Edits to a minibinder against an actinomycete I36 peptidase inhibitor

The target is a protein of peptidase inhibitor family I36 from Actinomycetes, possibly a single domain of it. The binding site comprises a short stretch of strand, with a tryptophan, an arginine and an asparagine, and the loops around it. The binder has 84 residues and approaches through its strands, loops and a helix.

Target sequence: MLLATTATVGLGLAALPATAAPATGHTGVLNAGGACSSGNFCLYENSEYNENAGDHWRNLRASDKDFDNNNWRDAVGGDSGDGMNDETSSVKNRSGCTVALYQNADHKGDHTVFANGTYDAYLSNNKIGDNRASSAKFVC

Starting binder sequence: MKLLEYEVVNEEVDGNKFKLKAEFESDDGRIYTLGLIVDDDGLNAMFEVRDKNGKKVPLKPKKKIKEERKEAKEIAKKLYKELQ

No experiment stands behind the structures or binding outcomes described here; all are computed predictions. Each variant is made from the incumbent, the best design up to that point, and compared with it. Edits always refer to binder residues.

1. As a result of G15E and K21D, predicted affinity falls sharply. In its loop, binder E15 keeps the backbone hydrogen bond to target S37, packs against target N40 and R61, and forms a salt bridge with the latter. Strand residue 21 still touches target V76, but binder N16 loses its hydrogen bond to target N59. The loop may need glycine's flexibility, or aspartate may sit poorly beside a valine; the edits cannot be separated.

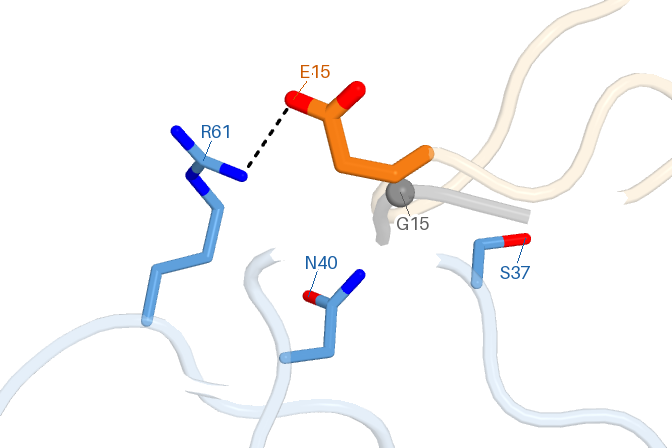
G15E with target S37, N40 and R61; in all close-ups the old side chain is gray, the new one orange and the target's residues blue. Here and below, any dashes link polar atoms that lie close in one sampled model; the text goes by what most predictions agree on, which may be fewer bonds.

2. The expectation is that G35H greatly weakens binding. This strand glycine only grazes target A75 and V76, whereas histidine packs against them. Meanwhile binder D14 loses its salt bridge to target R58, and binder F18 and K21 lose contact with target G77 and V76, respectively. The ring probably wedges apart surfaces that glycine allows to lie close.

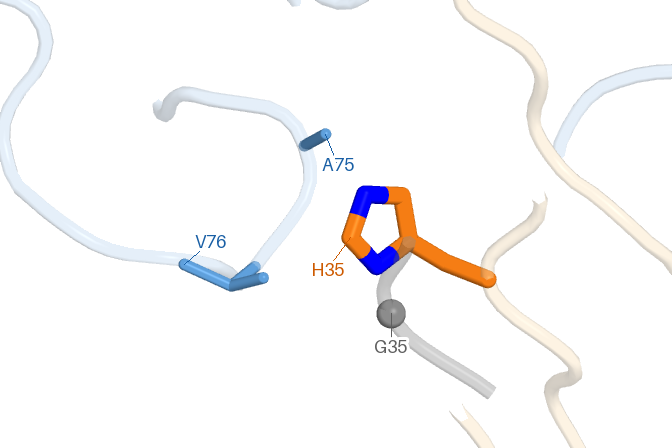
G35H with target A75 and V76.

3. The variant carrying D14E and R69A is predicted to bind more tightly, and becomes the incumbent. Loop residue 14 retains its salt bridges to target R58 and R73, now packs along those side chains too, and adds a hydrogen bond to the target N59 backbone. On the helix, alanine gives up the arginine's hydrogen bonds to the backbone of target N50, E51 and N52. Glutamate's longer reach is a plausible source of the gain, though it is not tested alone.

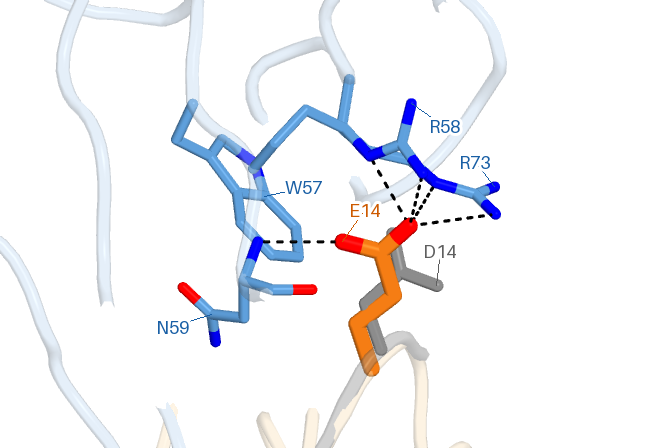
D14E with target W57, R58, N59 and R73.

4. With V13E and M46K, modelled affinity drops steeply. Binder E13 gains a salt bridge to target R73 but no longer packs on target W57. Binder K46 still lies against target W57 and A75 and adds a hydrogen bond to the target A35 backbone. Both edits put charge on strand positions bordering the tryptophan, where shedding water may cost more than the new polar contacts repay.

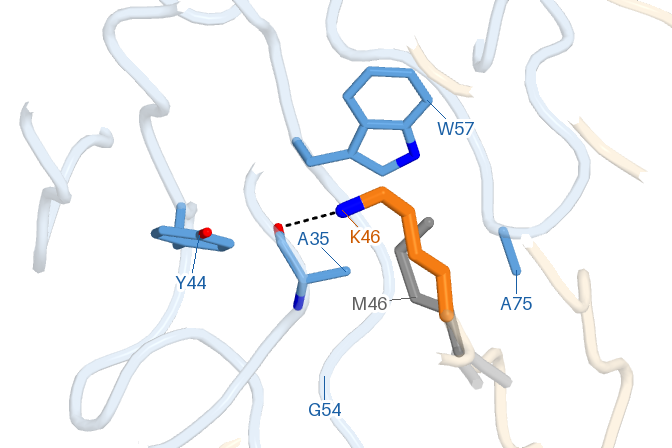
M46K with target A35, Y44, G54, W57 and A75.

5. E14V and V38A are expected to weaken binding. Binder V14 preserves packing on target W57 and R73 and the main-chain hydrogen bond to target N59, but cannot form salt bridges with the arginines. Strand residue 38 is marginal to target S37 before and after. The lost polar contacts at position 14 offer the readier explanation, although V38A may contribute.

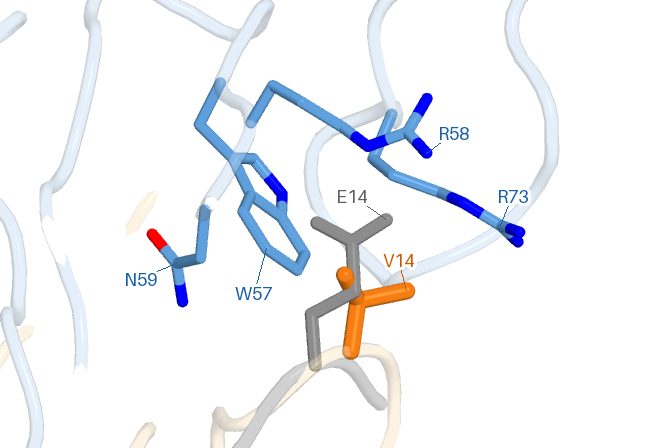
E14V with target W57, R58, N59 and R73.

6. The variant combining E14T, E48K, P61T and K66S is predicted to bind far less tightly. No reliable bound arrangement emerges, so its contacts are unknown. It removes the glutamate that pairs with target R58 and R73 and the loop proline that rests on target N52 and A53. Any benefit from placing lysine near target D55 is hidden in the combined result.

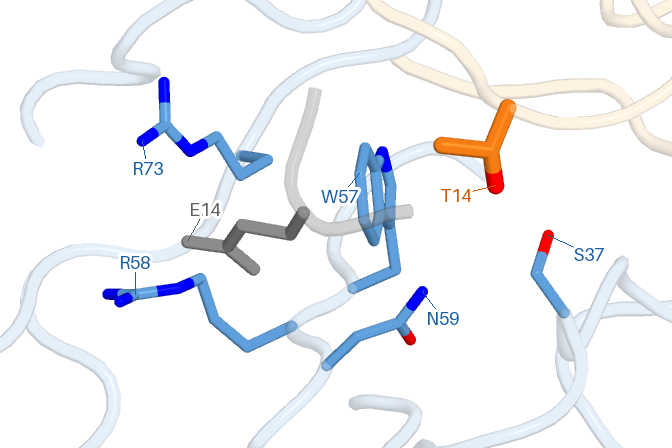
E14T, laid onto the earlier design's pose, with target S37, W57, R58, N59 and R73.

7. Following V13A, K21L, G35F and D40Q, predicted affinity decreases greatly. Again the model cannot place the binder with confidence. Alanine shortens a side chain that packed on target W57, R73 and G77, while phenylalanine puts a ring opposite target A75 and V76. Crowding at binder position 35 would agree with variant 2, but the other edits may share the cost.

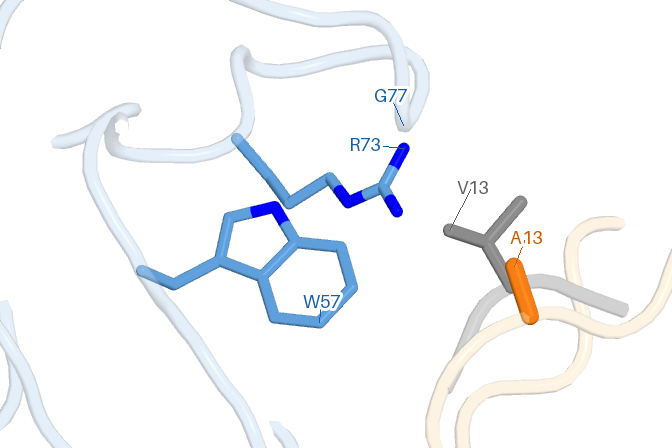
V13A, laid onto the earlier design's pose, with target W57, R73 and G77.

8. The expectation for N44R is that binding stays about the same, and the incumbent is retained. Like the asparagine, this strand arginine hydrogen-bonds to the target G33 backbone and packs on target A35. It also reaches the backbone of target N31, but brings its positive charge close to target K92. The added contact and the repulsion may cancel.

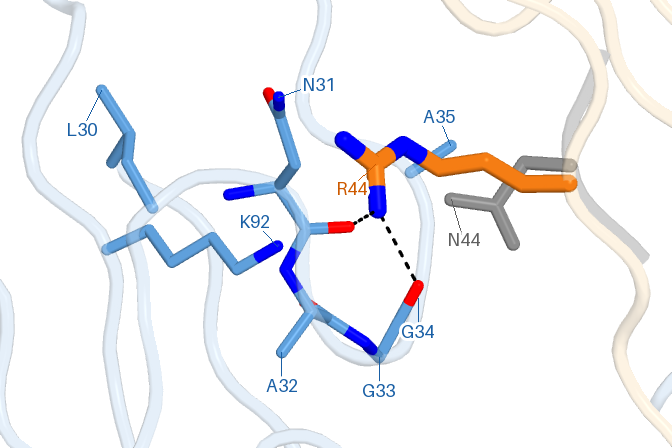
N44R with target L30, N31, A32, G33, G34, A35 and K92.

9. The V13I, F18L variant is predicted to bind less tightly than the incumbent. Binder I13 keeps the valine's contacts with target W57, R73 and G77. On the neighboring strand, L18 touches only target V76, whereas phenylalanine also covered W57 and G77. Binder E14 loses its packing on target W57 as well. This suggests that a broad aromatic face suits position 18, although the edits are not separated.

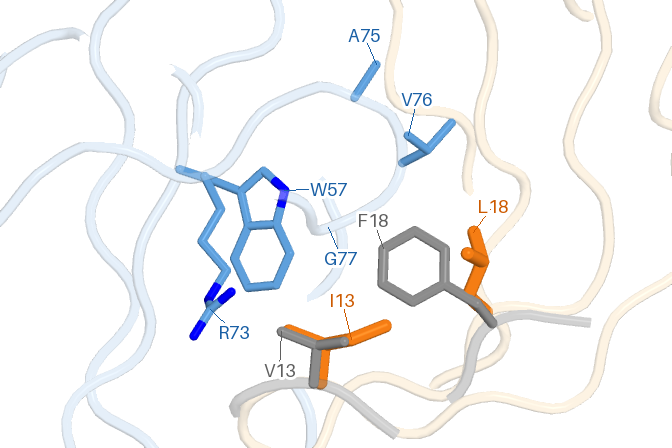
V13I and F18L with target W57, R73, A75, V76 and G77.

10. As a result of E14D and E48W, computed affinity decreases. Aspartate keeps the salt bridges to target R58 and R73 but loses the packing along them and the extra hydrogen bond to the target N59 backbone. On the strand, binder W48 replaces a like-charge approach to target D55 with neutral packing. The result mirrors variant 3 and is consistent with glutamate fitting better than aspartate, though the tryptophan may carry its own cost.

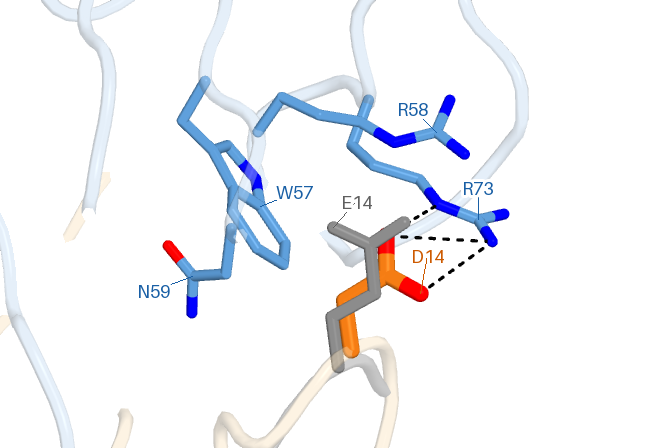
E14D with target W57, R58, N59 and R73.

11. N16Q is expected to strengthen binding, and is carried forward. The strand asparagine hydrogen-bonded to target S37 and N59 and packed on target W57. Glutamine gives up the bond to N59, but packs against target A35, S37, W57 and N59 and bonds to both the side chain and backbone of S37. Binder A45 also gains a main-chain hydrogen bond with target A35. This edit stands alone, and its extra methylene appears to fill the space between the target's loop and strand better.

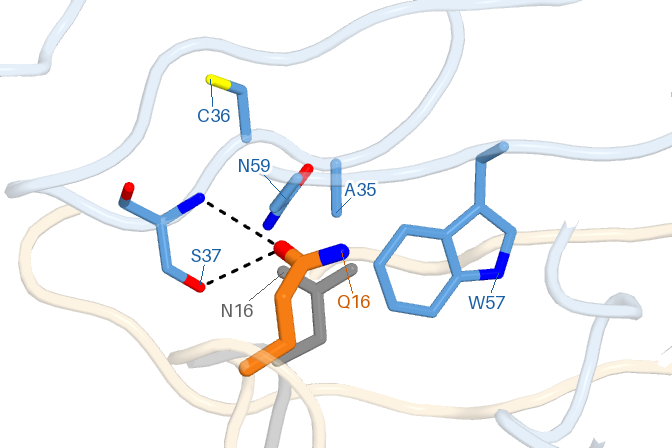
N16Q with target A35, C36, S37, W57 and N59.

12. The variant with F47V, K62P, K66E and A69R is predicted to bind more tightly, and replaces the incumbent. The restored helix arginine hydrogen-bonds to the backbone of target N50, E51, N52 and G54, and packs on N52 and A53. Binder V47 largely withdraws from that loop, P62 leaves target N52, and E66 trades a salt bridge with target E51 for packing on N52. Binder G35 gains a main-chain hydrogen bond with target A75. The smaller residue 47 may make room for the arginine, but the gain belongs to the set.

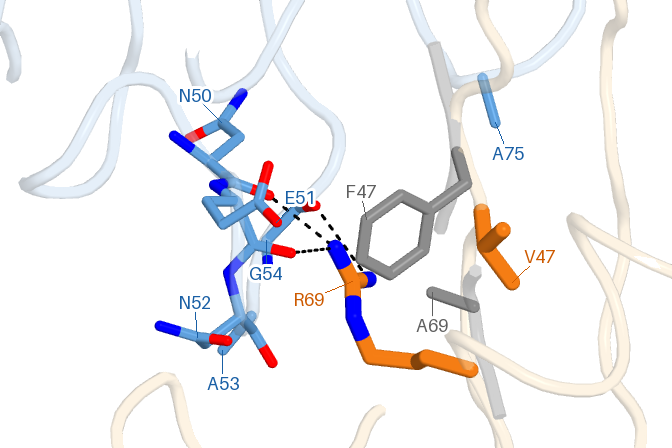
F47V and A69R with target N50, E51, N52, A53, G54 and A75.

13. With E14N, F18A, E48A and R69F, predicted affinity falls sharply. The complex is too uncertain for contacts to be assigned. The edits remove the charge facing target R58 and R73, the ring against target W57, and the hydrogen-bond donor serving the target's N50–G54 loop. Weakening several regions at once probably leaves too little to hold the binder in place.

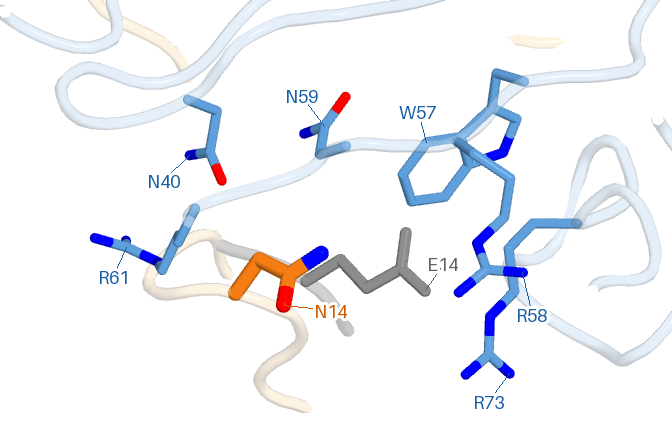
E14N, laid onto the earlier design's pose, with target N40, W57, R58, N59, R61 and R73.

14. F18W, G35Y, D41R and M46F are expected to weaken binding greatly. No dependable pose is obtained. Larger rings at binder positions 18, 35 and 46 would all compete for space around target W57, A75 and V76, and D41R turns a salt-bridge partner of target R94 into a like charge. Overcrowding is a reasonable inference, without identifying a single cause.

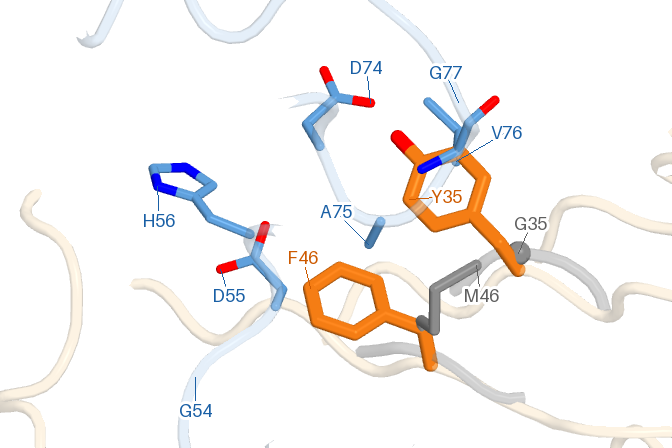
M46F and G35Y, laid onto the earlier design's pose, with target G54, D55, H56, D74, A75, V76 and G77.

15. The variant carrying V13I, E14N, D39N and D40E is predicted to bind about as tightly as the incumbent, which stays. Binder I13 loses contact with target W57, and N14 loses the salt bridges while keeping the hydrogen bonds to target N59. In another binder loop, N39 bonds to target S37, and E40 bonds to target S38 and pairs with target R94. These gains may offset the losses, so a charge at position 14 is not indispensable.

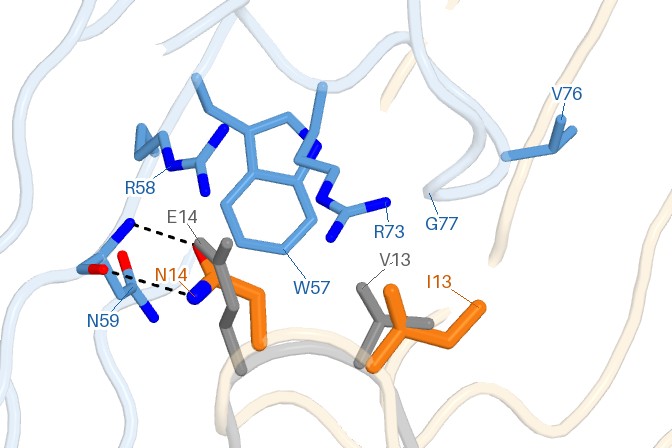
E14N and V13I with target W57, R58, N59, R73, V76 and G77.

16. After D41S and E48Q, modelled affinity holds, and neither edit is kept. Loop serine 41 gives up the salt bridge to target R94. Binder Q48 still packs on target D55, now without charge repulsion, while binder K56 switches its salt bridge from target D55 to target D82. Either the changes balance or these charges matter little.

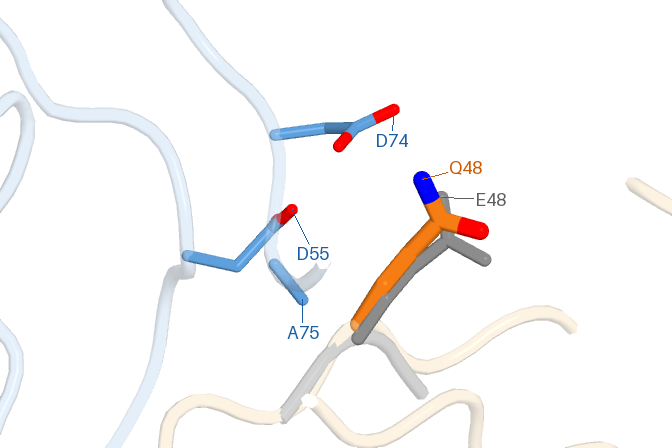
E48Q with target D55, D74 and A75.

17. The expectation is that V13F and E48I weaken binding. Binder F13 touches target R73 and G77 but not W57. Binder I48 packs on target D55, and binder K56 again moves to target D82. Similar contact changes are tolerated in variants 15 and 16, so they do not explain the decline well. The ring's bulk, or a hydrophobic group beside an aspartate, may be unfavorable.

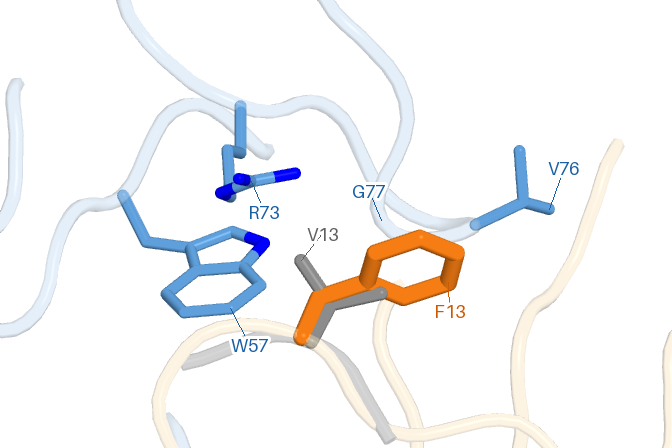
V13F with target W57, R73, V76 and G77.

18. The variant with I37W, M46A, P61A and E66P is predicted to bind less tightly. Despite its size, binder W37 makes less contact with target A35 than isoleucine does, and binder A46 reaches target A75 but not W57. Binder A61 leaves target A53, and P66 only brushes target N52. Binder Q16 and N44 also lose hydrogen bonds to the backbone of target A35 and G33, respectively. The loss appears spread across the interface.

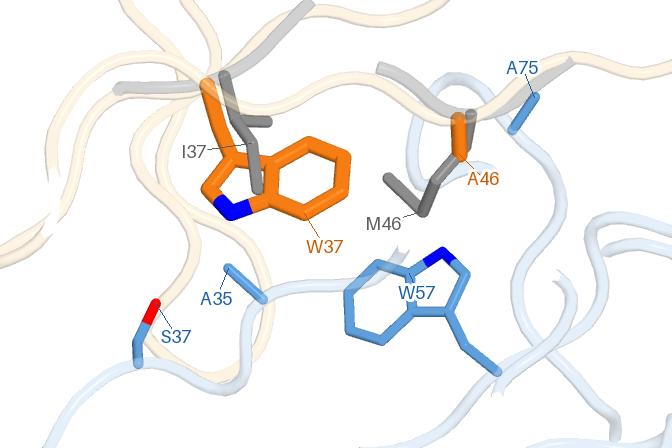
M46A and I37W with target A35, S37, W57 and A75.

The best design overall is variant 12, which has a confidently modelled interface and is predicted to bind far more tightly than the starting design. It carries D14E, N16Q, F47V, K62P and K66E, with position 69 returned to arginine.

Final binder sequence: MKLLEYEVVNEEVEGQKFKLKAEFESDDGRIYTLGLIVDDDGLNAMVEVRDKNGKKVPLKPPKKIEEERKEAKEIAKKLYKELQ

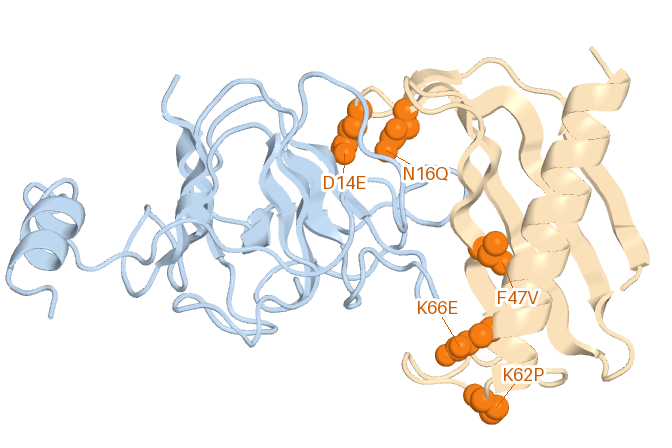
The whole final complex, with the target pale blue, the binder pale orange and the side chains that differ from the start as orange spheres.

The predictions favor a close-fitting, uncharged surface around target W57 and A75–G77, supplied by binder V13, F18 and M46. Variants that shrink, enlarge or charge these residues fare worse, always alongside other edits, except that isoleucine at 13 is tolerated in one setting. Binder position 35 is best left as glycine, whose backbone bonds to target A75; every ring tried there accompanies a large predicted loss.

Around this center, the predictions favor long polar side chains. Glutamine at binder position 16 spans target A35 and W57 and is the one improvement isolated to a single edit. Glutamate at 14 engages target R58, R73 and the N59 backbone, although asparagine can serve when accompanied by new contacts elsewhere. Arginine at 69, in combination with V47, P62 and E66, bonds to the backbone of the target's N50–G54 loop. Glycine remains the safer choice at binder position 15, while R44, or S41 together with Q48, is tolerated without predicted gain. An added salt bridge is a poor reason to sacrifice fit, and extra bulk or charge in the central patch is best avoided.